# Reshaping a nanobody against mouse endonuclease V

A lysine projected from a helix of the target, mouse endonuclease V (UniProt Q8C9A2), placing a positive charge between leucines at the nanobody's binding site. All structures and binding effects described here were computed and would need confirming by experiment.

Target sequence: PPEETLSLWKGEQARLKARVVDRDTEAWQRDPSFSGLQKVGGVDVSFVKGDSVRACASLVVLSYPELKVVYEDSRMVGLKAPYVSGFLAFREVPFLVELVQRLQEKEPDLMPQVVLVDGNGVLHQRGFGVACHLGVLTELPCIGVAKKLLQVDGLENNALHKEKIVLLQAGGDTFPLIGSSGTVLGMALRSHDHSTKPLYVSVGHRISLEVAVRLTHHCCRFRIPEPIRQADIRSREYI

Starting nanobody: EVQLVESGGGLVQPGGSLRLSCAASGFTFSSYAMYWVRQAPGKGLEWVSEISSSGDTIRYPDSVKGRFTISRDNAKNTLYLQMNSLRPEDTAVYYCARDSVLSGTWGYDYWFDPRGQGTLVTVSS

Computed backbone of the complex, before any changes:
Amino acid sequence: PPEETLSLWKGEQARLKARVVDRDTEAWQRDPSFSGLQKVGGVDVSFVKGDSVRACASLVVLSYPELKVVYEDSRMVGLKAPYVSGFLAFREVPFLVELVQRLQEKEPDLMPQVVLVDGNGVLHQRGFGVACHLGVLTELPCIGVAKKLLQVDGLENNALHKEKIVLLQAGGDTFPLIGSSGTVLGMALRSHDHSTKPLYVSVGHRISLEVAVRLTHHCCRFRIPEPIRQADIRSREYI
Amino acid sequence: EVQLVESGGGLVQPGGSLRLSCAASGFTFSSYAMYWVRQAPGKGLEWVSEISSSGDTIRYPDSVKGRFTISRDNAKNTLYLQMNSLRPEDTAVYYCARDSVLSGTWGYDYWFDPRGQGTLVTVSS
């Protein structure tokens, strides 16, 4: 995209980043067993292979702690913005916001109390990933859950990183993702006893990192948290 | 029983140098990545350096990069921190630590498992 577009996007990220709340804001978040949490959302955008324009965006809401799907909405969408590393959210977030708006109109009683987002939160080149972007625009608590390490702020998928992964022996085991600045940007999480590839959890909005990691783990029947997994399944059915 | 014993701290003037040592026992030292962390008065733990089990991969935070050098001698079960160009803000108790996942933890304090008394480094005129 044009240099002017990237400059505008960087400016928008900086403006919205000021609205991020990286602490717990809900009563259920402060309860050791998440008492009061009944609905967890998941979102996904899945792309048609070889097609830079067509995608399917999905929103699911699951009951908690049962992790049963109680709402789903999937839509084929036309992507208008090009993919640019560090600016992924500008392609996807408008459609995800639209899905949340549709839920509010159709089934407001099913609005999730937290949304797990496939992608990063504050673990991002400018501290404002897709989970932050969606969270700020919807004012829903959001958690970023990435499948691969984003190599920013001195974080690298090197031998030392791989040694730390080996130390994760059981589901729930974690290690911090500490940047060169000394800041904890997120946590690597072994989400399941039988999963050797960790997830990379970071704050999106209106949640602490501790709660984000704990909830993500509690949502994992497999490597990928059930809200994200179910959203991905629905998206792939349309493409 | 895992034991980590730090030594080499002391009082030094700004611009000076110190070399810290950490004697490890009770585990297979050569199988673990190792860390130096420090705690300044009234502050939490701060990561200072990390080194892979083989010694081949090393990382430093920006606050000490270029001044501190971590190394290890797997034959002697010993970890080292060479500190040069010391500044008053380097004043802290220094601990060595090994990787720990005992609790499935988050944050510095749970991941870094300092077991020893630490060694005090004071940088003052």

Numbering ran sequentially along each chain, with no antibody scheme. The lysine, target K164, began in a salt bridge with binder E50 and in contact with binder W111. Each candidate was built on the best design so far, called the working design, and compared with it.

## The N-terminus and the binding loops

Here is what E1Q did to the binder: it left predicted affinity about unchanged. Neither glutamate nor glutamine made a lasting target contact from this framework position, so its charge probably mattered little. E1 stayed.

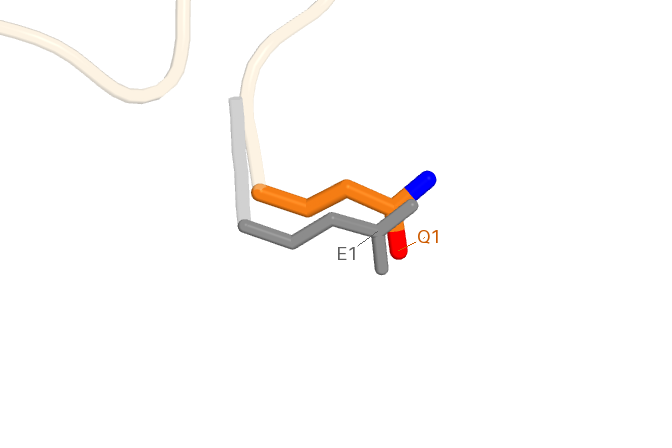
Binder replacement E1Q, with the old side chain gray and the new one orange; target residues, blue in close-ups, were too distant to draw. Each close-up shows one of several predicted models, with close polar atoms joined by dashes; the description keeps to bonds found in a majority of the models.

R59K+G104Y+T105G was worth a look, because it greatly impaired predicted binding. In CDR2, binder R59 had hydrogen-bonded to the backbone of target I178, while G104 and T105 in CDR3 had only grazed the target. The candidate could not be placed reliably, leaving no new contacts to examine. Losing arginine's reach or altering the loop's flexibility might have been responsible, and all three replacements were dropped.

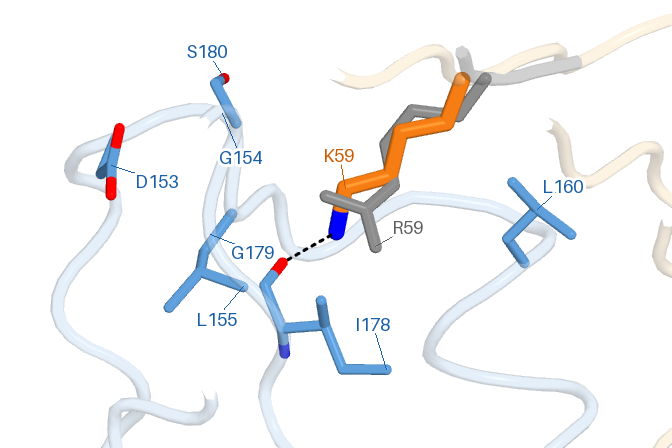
Binder replacement R59K, with target residues including L160, I178 and S180.

## The target helix and the distant framework

With D99Y in place, the working design was outperformed in predicted binding. In CDR3, binder D99 had rested against target L167; the tyrosine lay against target K164, and binder W111 gained contact with target V184. Lysine has a long hydrocarbon stem beneath its charge, which plausibly suited an aromatic ring. D99Y was carried forward.

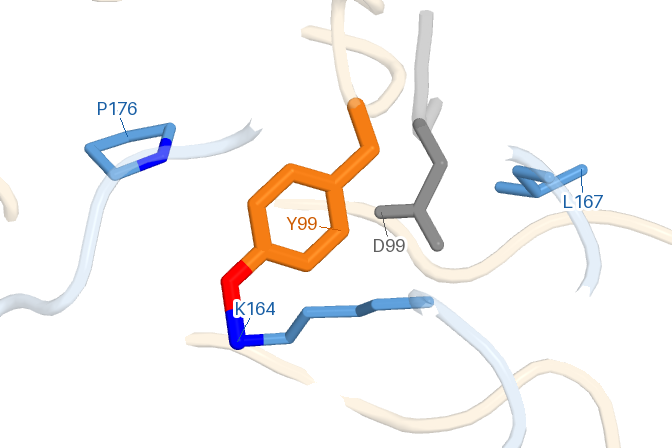
Binder replacement D99Y, with target K164, L167 and P176.

What P88T did was keep the computed affinity about level. Neither proline nor threonine engaged the target from this framework position, and the shifts in contacts elsewhere brought no net benefit. The working design kept P88.

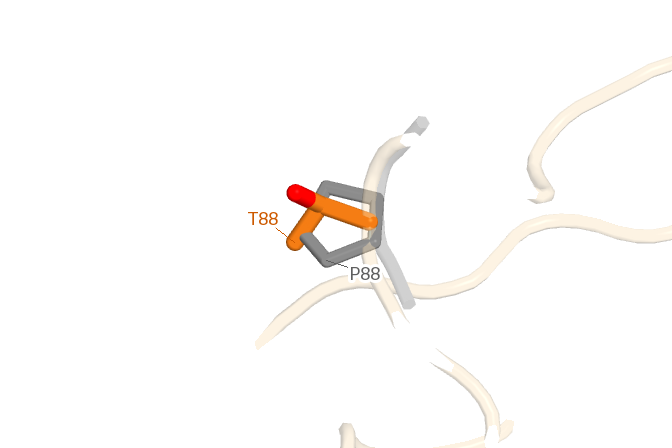
Binder replacement P88T, with no target residue near enough to draw.

## CDR3 along the target strand

G44E+L102T deserved attention, because it greatly improved predicted binding. Framework position 44 made no stable target contact before or after. Binder L102 had hydrogen-bonded to target T174 through its backbone, and threonine preserved that pairing while adding a side-chain hydrogen bond. Threonine branches at its beta carbon and favors extended backbones, which may have suited a position beside a strand. Neither replacement was tested alone, and both joined the working design.

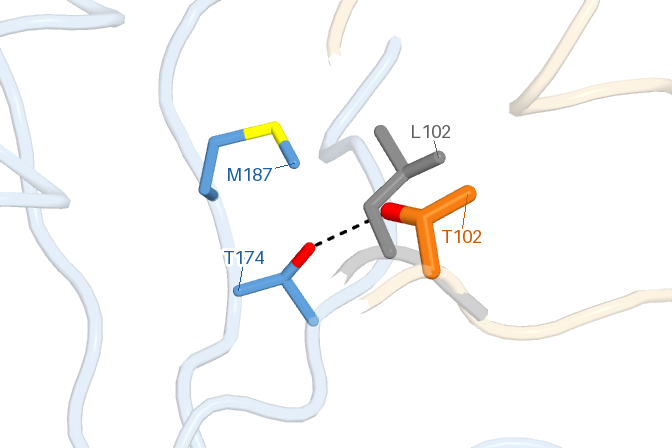
Binder replacement L102T, with target T174 and M187.

When T102V went ahead, the working design was about matched in modelled binding. Valine resembles threonine in shape but lacks the hydroxyl, and it held no persistent contact with target T174 or its neighbors. Those hydrogen bonds therefore seemed unlikely to explain the previous gain; beta branching, or binder E44, remained possible causes. T102 stayed.

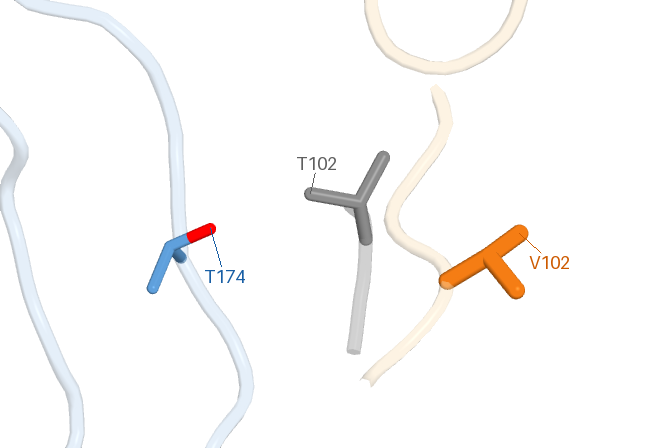
Binder replacement T102V, with target T174.

## CDR2 and the target helix

Here is what S54L did: it made little difference to expected affinity. Serine and leucine alike only brushed target E163 from this CDR2 position, so the larger side chain apparently found nothing to bury itself against. The replacement was set aside.

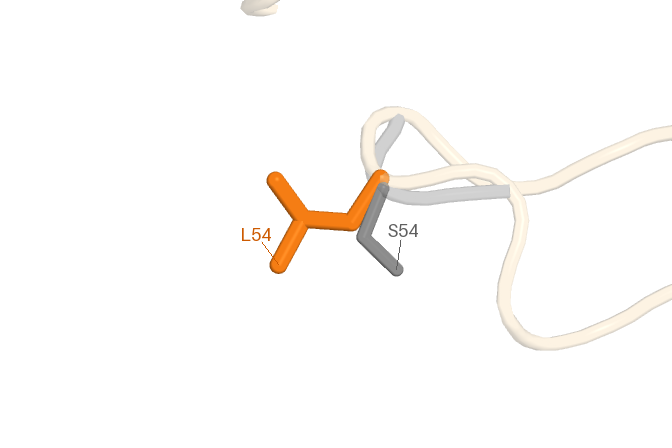
Binder replacement S54L, with no target residue close enough to show.

S52T+Y99D merited a look, because it hardly moved predicted binding. Binder Y99 had by now been lying against target K164, L167 and F175 and hydrogen-bonding to the lysine's backbone. Aspartate kept the L167 contact and formed a salt bridge with K164. In CDR2, binder S52 had touched target L160, whereas threonine also reached A159 and E163.

Since tyrosine had earlier beaten aspartate, the broader packing of T52 may have offset the ring's loss, though no candidate isolated it. The working design retained S52 and Y99.

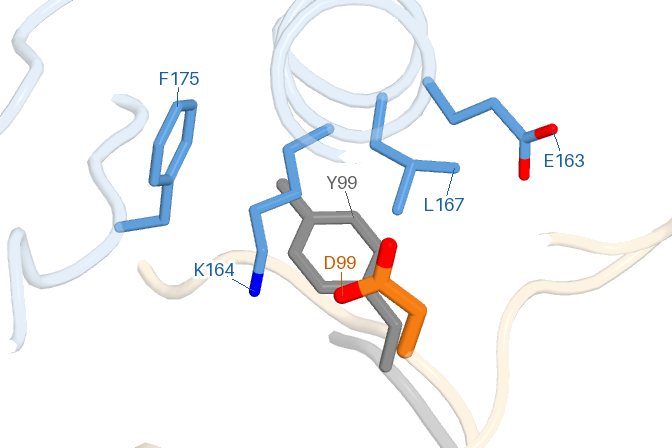
Binder replacement Y99D, with target E163, K164, L167 and F175.

## The supporting framework

Once V37F+L120Q was introduced, the working design remained the better predicted binder. Neither framework position had a steady hold on the target in either form, so direct contacts did not explain the decline. A bulky ring at position 37 might have disturbed the surface on which a nanobody's CDR3 often folds. The pair was discarded.

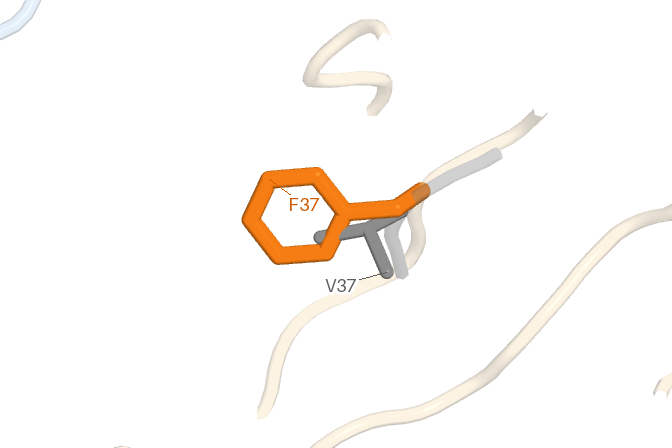
Binder replacement V37F, with no target residue within drawing distance.

What P61A+L120Q did was raise predicted affinity slightly. Binder position 61 skimmed target S180 as either proline or alanine, and position 120 stayed out of contact, leaving the small gain unexplained. Because L120Q appeared in both candidates, V37F became the likelier cause of the preceding loss. P61A and L120Q were carried forward.

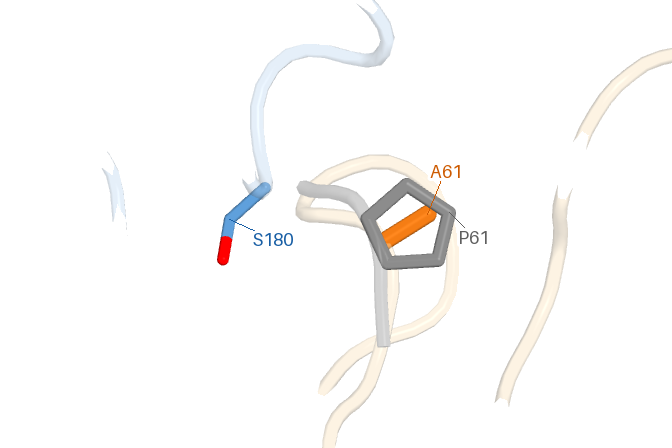
Binder replacement P61A, with target S180.

## CDR1, the middle of CDR3 and nearby framework

Y35S+S100T+T105G was worth examining, because it left modelled binding about where it was. In CDR1, serine gave up the light touch of binder Y35 on target K164. CDR3 positions 100 and 105 had no lasting target contact before or after, which may explain their tolerance. Binder S103 lost its hydrogen bond to the backbone of target G172, while binder W106 gained contact with target V213. None of the replacements was kept.

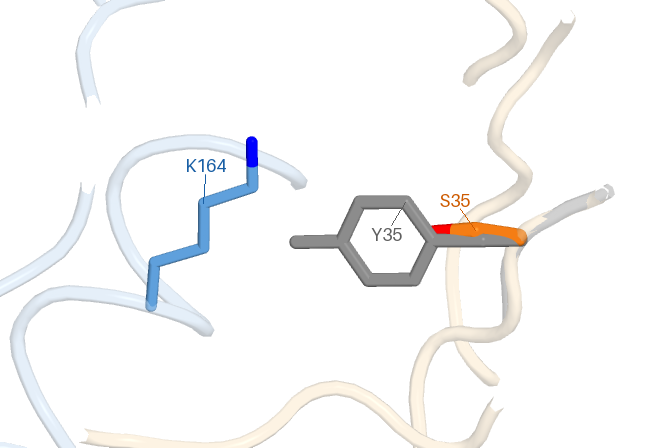
Binder replacement Y35S, with target K164.

Here is what M34F+S103T+G104S did: it lowered computed affinity. Binder S103 had hydrogen-bonded to the backbone of target G172 and leaned on D173, whereas threonine only grazed that strand. Binder S104 formed new hydrogen bonds with target G172, and CDR1 position 34 remained out of contact.

Elsewhere, binder Y99 lost its packing on target L167, and binder W106 exchanged target M187 for V213 and R214. The new bonds may have come at the price of a less favorable loop position, but no single replacement could be blamed. The working design stood.

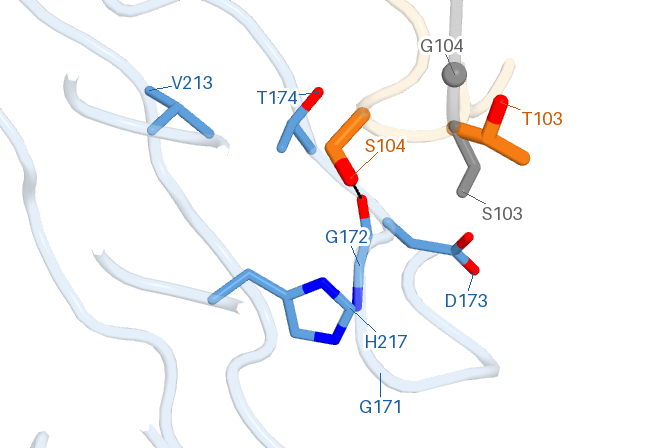
Binder replacements G104S and S103T, with target residues including G172, D173 and T174.

With T105G+R115W installed, the candidate roughly equalled the working design in predicted binding. Neither CDR3 position 105 nor framework position 115 engaged the target, before or after. Binder T102 lost its backbone hydrogen bonds to target T174, while binder Y99 gained a bond to that residue's backbone and binder Y108 met target I178. Such exchanges may have cancelled out, and the pair was not adopted.

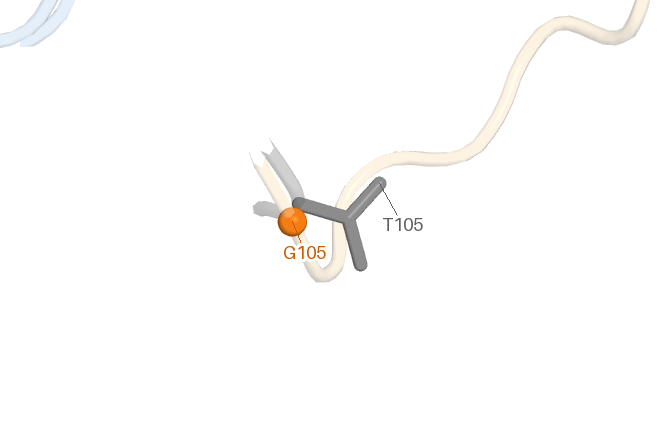
Binder replacement T105G, with no target residue near enough to appear.

M34F+W47F deserved a look, because it improved predicted binding. At framework position 47, phenylalanine sat against target I178 as tryptophan had, and position 34 again made no stable target contact. Around them, binder Y35 settled against target K164, binder R59 hydrogen-bonded to target S180, and binder Y99 traded target L167 for L160. R59 also no longer lay close to the like charge of target K164.

A subtle reseating that eased this repulsion was one plausible explanation. M34F had also appeared in a losing candidate, but neither replacement was tried alone, so the credit stayed with the pair. Both were kept.

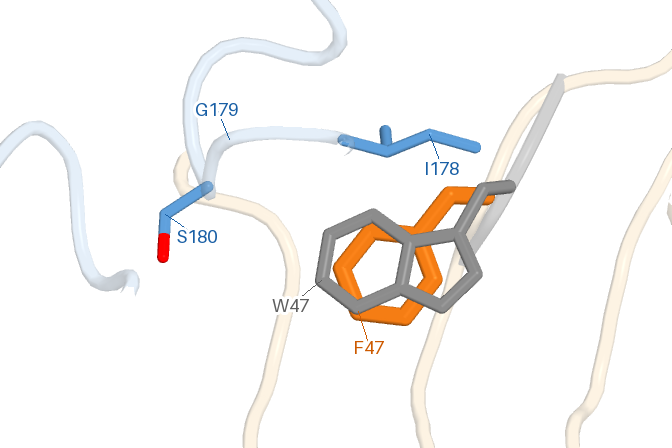
Binder replacement W47F, with target I178, G179 and S180.

## The interface as a whole

The best design overall carried M34F+G44E+W47F+P61A+D99Y+L102T+L120Q. It was predicted to bind far better than the starting nanobody, and its interface was modelled with confidence.

Final nanobody: EVQLVESGGGLVQPGGSLRLSCAASGFTFSSYAFYWVRQAPGKELEFVSEISSSGDTIRYADSVKGRFTISRDNAKNTLYLQMNSLRPEDTAVYYCARYSVTSGTWGYDYWFDPRGQGTQVTVSS

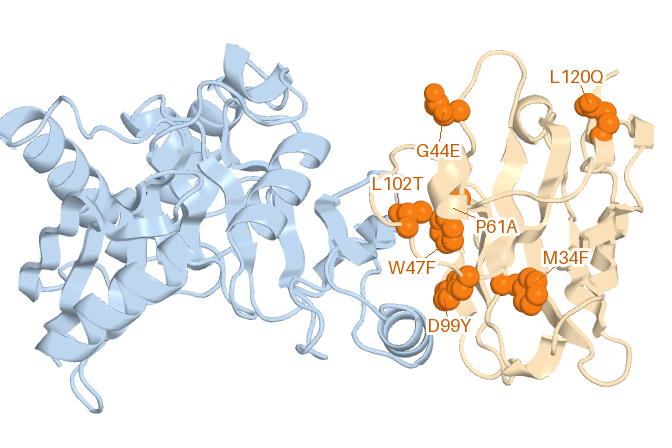
The final complex, with the target pale blue, the binder pale orange and the side chains that differ from the start as orange spheres.

At the target helix, the predictions favored a binder that met both the charge and the hydrocarbon stem of K164. Acidic E50 supplied the salt bridge, while Y35 and Y99 supplied aromatic packing, although aspartate at 99 did about as well when paired with T52. Small polar binder residues completed this face, with S53 bonding to target E163 and T57 resting on target N158 and L160.

Along the target strand, the favored designs had V101 for hydrophobic packing, a beta-branched residue at 102, and a small serine at 103 beside target G172. Framework E44 accompanied the gain at 102 and could not be separated from it. Binder aromatics covered the adjoining nonpolar surface: F47 and F112 on target I178, Y108 and W111 around target V184, and W106 on target M187 and L209. Binder R59 and D62 added hydrogen bonds at target S180.

The predictions argued against changing R59 together with the CDR3 glycine pattern, against enlarging positions 103 and 104 together, and probably against a bulky residue at 37. Each warning came from combined replacements, so it applied most firmly to the combination actually tried.